# Mutating a minibinder against an Acinetobacter DUF4411 protein

The target was a DUF4411 family protein from Acinetobacter.

Target sequence: MKMISLDANAVLDLCYRFYGTQVFEGLWGNLQACVAANQIRFFITPSIHEEVTSYITLHDLDASIFDKFITEYKVHFPDTDEFGSSTLELKETLLGFRAASRSPHVIRDNYGDSDIVSFAKSLGNNAIVLTSETRSKILNWQNPEHQRHIKVPNLCELFQVECMNWFNLFNYLGHRY

Starting binder sequence: GPLTEAELPKEARDLIGIIHYLQALRDELADVEDDDDDDADEEAARIRAQYPVAEQRFDQLVDELLAARAANQ

Predicted structure:
Amino acid sequence: MKMISLDANAVLDLCYRFYGTQVFEGLWGNLQACVAANQIRFFITPSIHEEVTSYITLHDLDASIFDKFITEYKVHFPDTDEFGSSTLELKETLLGFRAASRSPHVIRDNYGDSDIVSFAKSLGNNAIVLTSETRSKILNWQNPEHQRHIKVPNLCELFQVECMNWFNLFNYLGHRY
Amino acid sequence: GPLTEAELPKEARDLIGIIHYLQALRDELADVEDDDDDDADEEAARIRAQYPVAEQRFDQLVDELLAARAANQ
């Protein structure tokens, strides 16, 4: 079973943007069947839940669409206590890079991105972080110019966590377009 | 085994391609908006100008897909 840690844009892209039920008619049914068969399990960390619900409110989106995704796909909401040691490990690693940097104030403390990676790390080898972000070319973690542009795939690479976008996941599940 | 993007039907490739392009524009805009560079506002405006064109292409591809499905029922 693959455990899927969703970033905010992954949720919004599925529910409100590109992967609507009319456009990808069989897709939502295939995802629901995979959940029911215990092939995949979706997770939304507390910081991502807050980001998504704030976005829905700010843009006057139909909240019932997100609520339906949560209910029908049995989305799980882990407690921050469940992955606190992984979060600490990630923060200590990034603080170590900040301490080595000539400009330590440049490294952003990006909690939303760190939470989805920290949670996935805590689940072990069957975890996937799902994001549409593209890996930045990080050649030197102590270089302030590279550190400003750390992306979710970069964190995943550093922490040895599998990273996918929706297309990668659909293909892994054998979806036919 | 998982299909590569090149192995997909053309219609699926075009739709996935425009989705990835729109996602890339979103990420690029977020990077520029976080930047303190003097040119950030001009670059952000350039990226924002590309959105309506790309969104129109996405909508067109969706409409073509839905029309093709309706014709085959």

All structures and outcomes here were predicted by a model, and none was tested experimentally.

## Round 1: L15T and R26M

With L15T and R26M, both in the binder's first helix, predicted binding was far weaker than at the start. Leu15 had rested against target Val23 and Phe24. Arg26 had formed a salt bridge with target Asp13, hydrogen-bonded to Ser132 and touched Asn9, despite the target's positive Arg17 nearby. Threonine offers less hydrophobic surface, and methionine cannot form a salt bridge. The model could not place the variant reliably, and the starting design remained the running best.

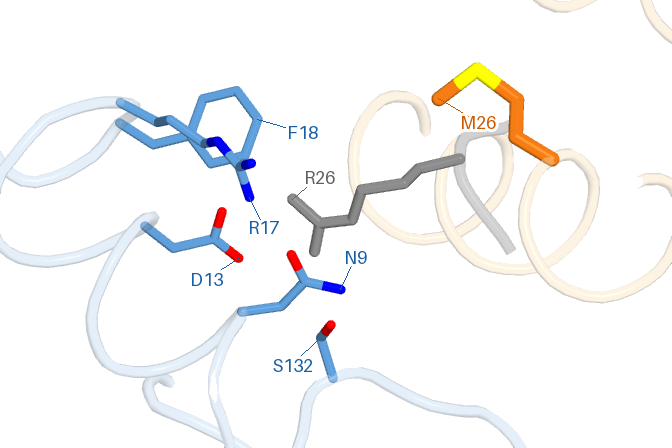
R26M is overlaid on the earlier pose, with the old side chain gray, the new one orange, and target Asn9, Asp13, Arg17, Phe18 and Ser132 blue. Each close-up shows one of several predicted models, with close polar atoms joined by dashes; the discussion ignores those that don't recur across predictions.

## Round 2: I19M and R26P

The pair I19M and R26P scored far below the running best and was dropped. Binder Ile19 had nestled among target Phe18, Tyr19 and Phe24, where flexible methionine may fit less snugly. Proline removed the charge at position 26 and tends to break helices. No dependable complex emerged to distinguish these explanations.

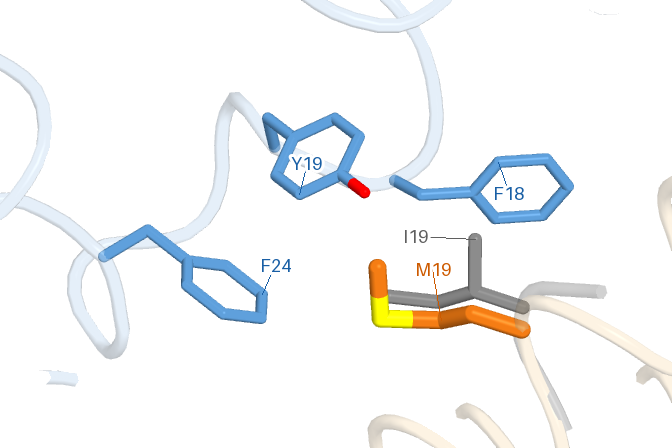
I19M is shown with target Phe18, Tyr19 and Phe24.

## Round 3: R26W and F58I

Combining R26W with F58I made the design much less likely to bind, by the model, and neither was kept. Tryptophan put a bulky, uncharged ring where arginine had paired with target Asp13. In the binder's second helix, isoleucine replaced a ring that had leaned on target Phe18. Either could explain why the binder's placement became uncertain.

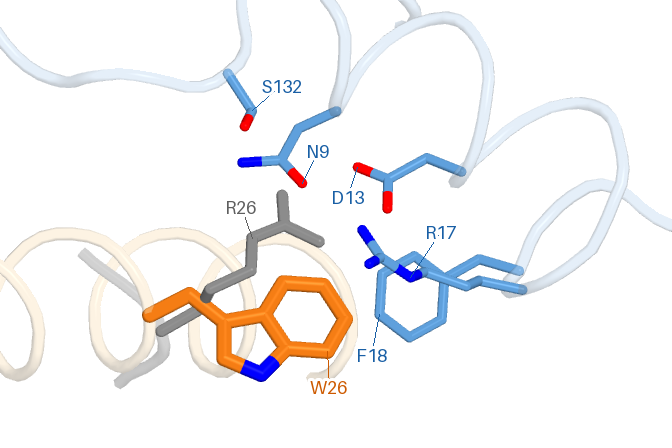
R26W is overlaid on the earlier pose beside target Asn9, Asp13, Arg17, Phe18 and Ser132.

## Round 4: Q23R and R26K

Q23R with R26K greatly underperformed the running best in silico and was discarded. Binder Gln23 had hydrogen-bonded to target Asp13 while lying against Phe18 and Ser132. Arginine there may be too long, or be repelled by target Arg17. Lysine kept the charge at position 26 but lacks arginine's broad, hydrogen-bonding tip. The model found no convincing arrangement for the complex.

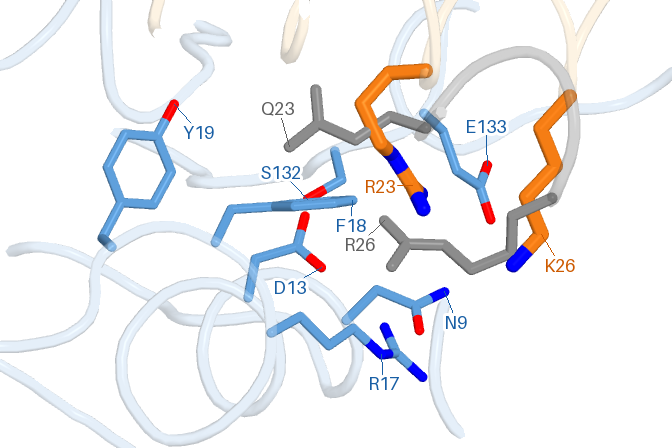
Q23R and R26K appear with target Asn9, Asp13, Arg17, Phe18, Tyr19, Ser132 and Glu133.

## Round 5: I16V and L22K

Together, I16V and L22K were predicted to be strongly deleterious, so the running best stood. In the first helix, Ile16 had reached target Phe167 and Tyr177, whereas the shorter valine reached only Phe167. Lys22 still met target Phe18, as leucine had, but probably paid a cost for bringing charge to a hydrophobic contact. Binder Arg69 also lost its hydrogen bond to the backbone of target Gln22.

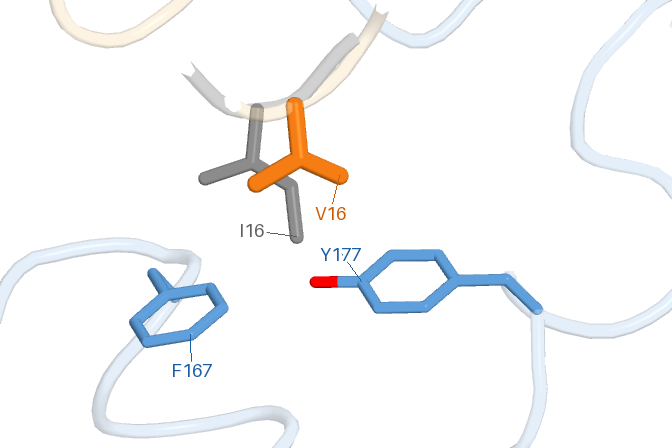
I16V is shown beside target Phe167 and Tyr177.

## Round 6: R26K and F58Y

Predicted binding was weaker with R26K and F58Y, and both were set aside. Lys26 lost arginine's contacts with target Asn9, Asp13 and Ser132 but stayed near the like-charged Arg17, suggesting that positive charge alone was insufficient. Tyr58 kept contact with target Phe18 and added a hydrogen bond to its backbone. Elsewhere, binder Asp27 gained a salt bridge to target Lys151, while binder Glu5 lost contact with target Phe167.

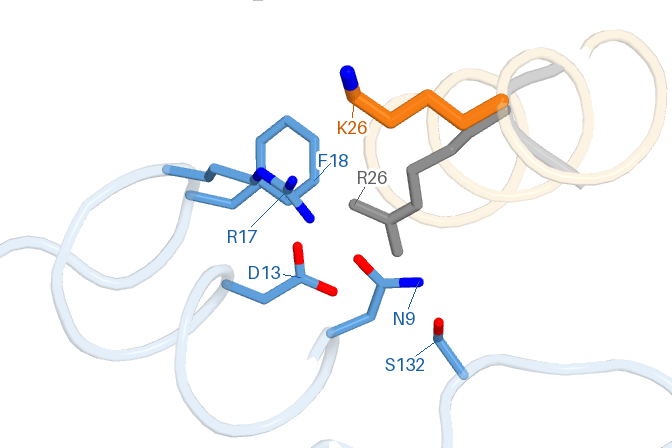
R26K appears among target Asn9, Asp13, Arg17, Phe18 and Ser132.

## Round 7: L22Q and Q23E

The variant carrying L22Q and Q23E scored far below the running best and went no further. Glutamine made position 22 polar where leucine had covered target Phe18, and glutamate put a negative charge where Gln23 had bonded to target Asp13. Both are plausible liabilities, although the modelled complex was too uncertain to show the new contacts.

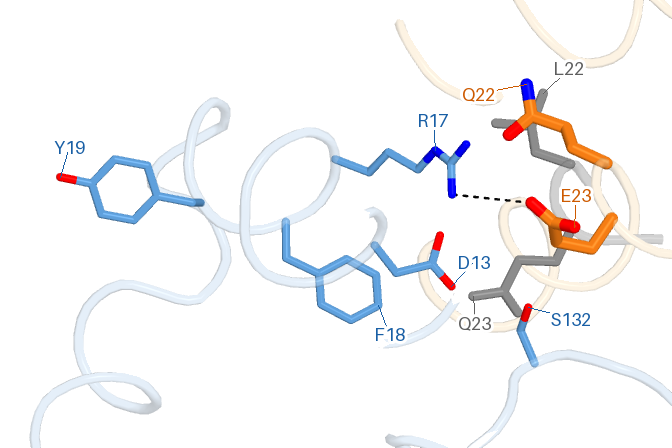
Q23E and L22Q are drawn with target Asp13, Arg17, Phe18, Tyr19 and Ser132.

## Round 8: D27Y and R69H

By the model, D27Y plus R69H left the design far less likely to bind, and neither was retained. Binder Asp27 had sat against target Glu133, where tyrosine may be too large. Arg69, in the second helix, had hydrogen-bonded to the backbone of target Gln22 and Val23, probably beyond histidine's reach. Without a reliable placement, the cause stayed unresolved.

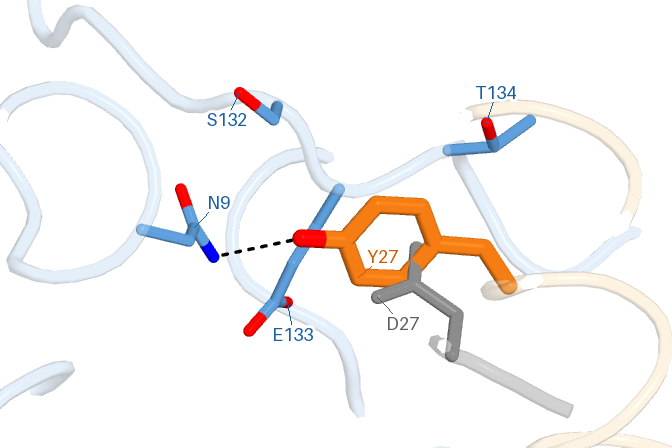
D27Y is shown with target Asn9, Ser132, Glu133 and Thr134.

## Round 9: Q23E and D34Q

Q23E paired with D34Q underperformed in silico, leaving the running best unchanged. Glu23 hydrogen-bonded to target Tyr19, but glutamine's bond to target Asp13 gave way to a likely repulsion. Position 34 exchanged its salt bridge with target Arg108 for glancing contact with Val106 and Arg148. Binder Leu3 also lost a backbone hydrogen bond to target Asn171. A new salt bridge from binder Asp27 to target Lys151 apparently did not compensate.

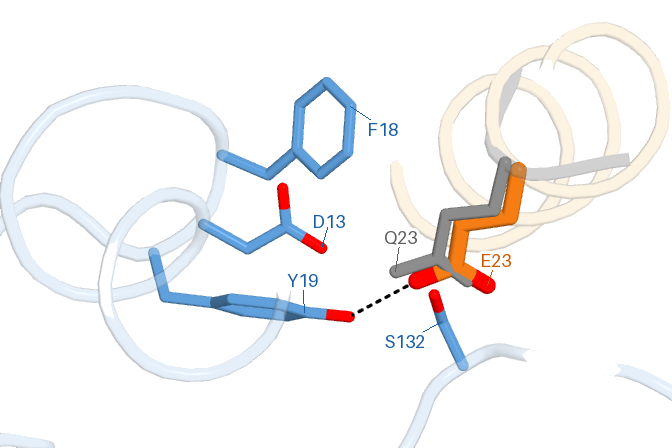
Q23E appears beside target Asp13, Phe18, Tyr19 and Ser132.

## Round 10: E5H and R69H

E5H and R69H were jointly predicted to be deleterious and were dropped. His5, in the binder's opening loop, touched target Phe167 as glutamate had. His69 made no lasting target contact, forfeiting arginine's bonds to the backbone of Gln22 and Val23. That loss may have outweighed new contacts from binder Phe58 and Leu66 to target Thr21 and Val23, respectively.

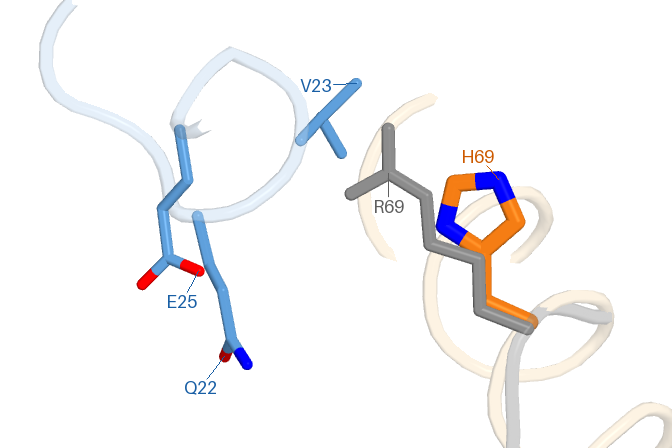
R69H is drawn with target Gln22, Val23 and Glu25.

## Round 11: P2A and L22F

After P2A and L22F, predicted binding was much weaker, so the running best held. Binder Ala2 grazed target Asn171 just as proline had, and Phe22 preserved leucine's contact with target Phe18. The contacts did not explain this large drop.

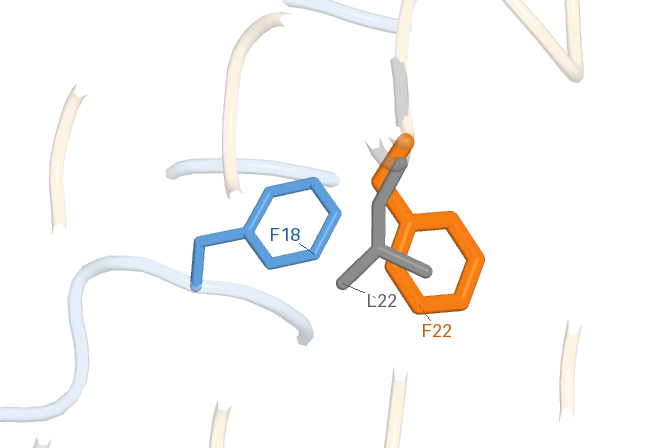
L22F is shown next to target Phe18.

## Round 12: E5F and I16F

The pair E5F and I16F outperformed the running best in silico, and both were carried forward. Ile16 had touched target Phe167 and Tyr177, whereas Phe16 lay among Tyr19, Phe167 and Phe170, suggesting that a larger ring filled this aromatic patch better. Phe5 only brushed target Phe167, but neither mutation was tested alone. In the second helix, Phe58 gained contact with target Thr21, and Leu66 and Arg69 with target Val23, although Arg69 lost its bond to the target's Gln22 backbone.

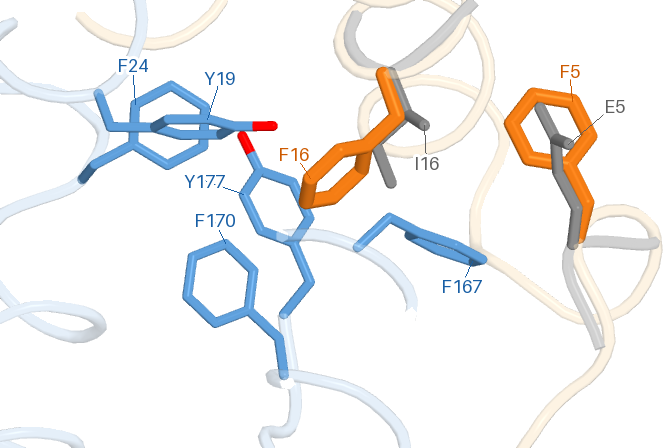
I16F and E5F appear with target Tyr19, Phe24, Phe167, Phe170 and Tyr177.

## Round 13: A30D and I47L

A30D with I47L was predicted to be neutral and was not adopted. Neither position 30 in the first helix nor position 47 in the second engaged the target consistently, before or after mutation. Binder Asp35 lost a salt bridge to target Arg148, which suggests that this pairing contributed little.

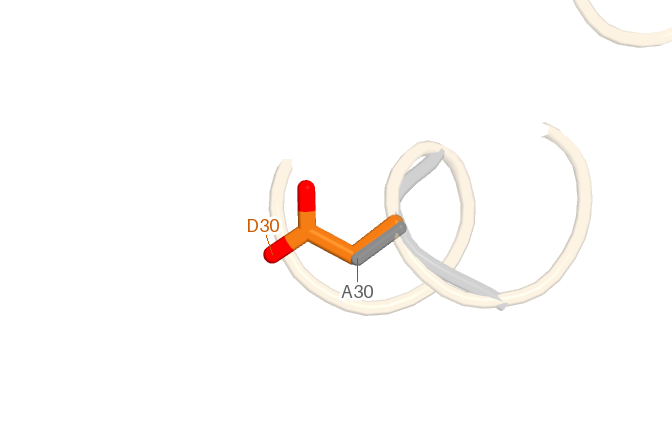
A30D is shown with no target residue close enough to draw.

## Round 14: A12I and D27N

With A12I and D27N, the design scored above the running best and replaced it. Ile12 kept alanine's contact with target Tyr177 while offering more hydrophobic surface. Asp27 had lain near the target's negative Glu133, whereas neutral asparagine hydrogen-bonded to the backbone of target Ser132. Either mutation, or both, may have helped.

In the binder's loop, Pro2 now met target Gly174, and Leu3 traded its bond with target Asn171 for a backbone-to-backbone hydrogen bond and packing with His175. Binder Leu8 and Ile19 lost contact with target Phe167 and Phe24, respectively.

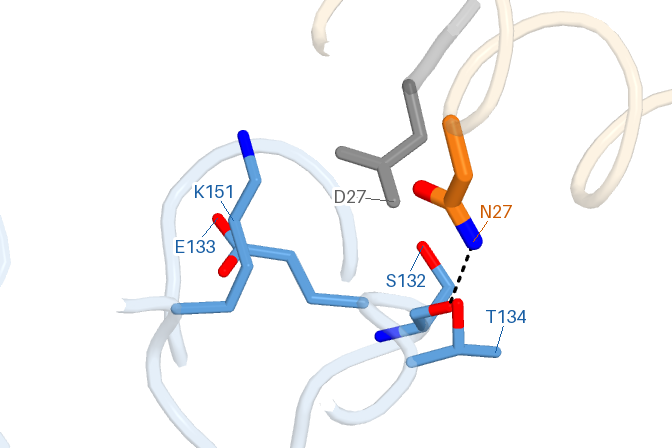
D27N is drawn with target Ser132, Glu133, Thr134 and Lys151.

## Round 15: D35A and D41E

D35A and D41E left predicted binding about the same, and neither was kept. Asp35, in a binder loop, had no persistent target partner, and alanine only skimmed target Arg148. Position 41 in the second helix kept its charge and still made no regular target contact, so there was probably little to gain or lose.

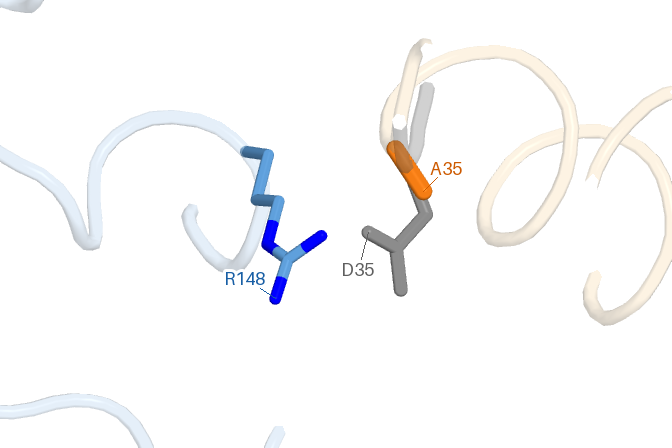
D35A appears near target Arg148.

## The resulting design and what the target wants

The best design overall came from round 14. It carried E5F, A12I, I16F and D27N, scored far above the start, and had a confidently predicted interface.

Final binder sequence: GPLTFAELPKEIRDLFGIIHYLQALRNELADVEDDDDDDADEEAARIRAQYPVAEQRFDQLVDELLAARAANQ

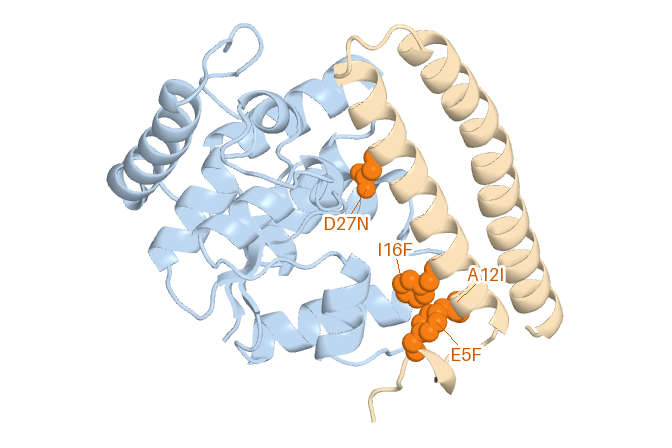
The final complex shows the target in pale blue, the binder in pale orange, and the E5F, A12I, I16F and D27N side chains as orange spheres.

The predictions favor a hydrophobic binder face against the target's aromatic residues. Phe16 sat centrally, reaching target Tyr19, Phe24, Phe167, Phe170 and His175, with binder Phe5, Leu8, Ile12, Leu15 and Ile19 extending that face. Binder Leu22 and Phe58 covered target Phe18, while binder Val62, Leu65 and Leu66 gathered around target Val23.

Beside this face, the predictions favor specific polar partners: binder Gln23 and Arg26 for target Asp13 and Ser132, a small neutral amide at position 27, and acidic residues at 31 and 34 for target Lys151 and Arg108. A long hydrogen-bond donor at position 69 suited the backbone of target Gln22 and Val23.

Because mutations came in pairs, these preferences remain inferences. Still, the predictions argue against replacing binder Arg26, even with lysine, charging position 23, shortening positions 16 or 69, or exchanging Leu22 for a charged, polar or aromatic side chain.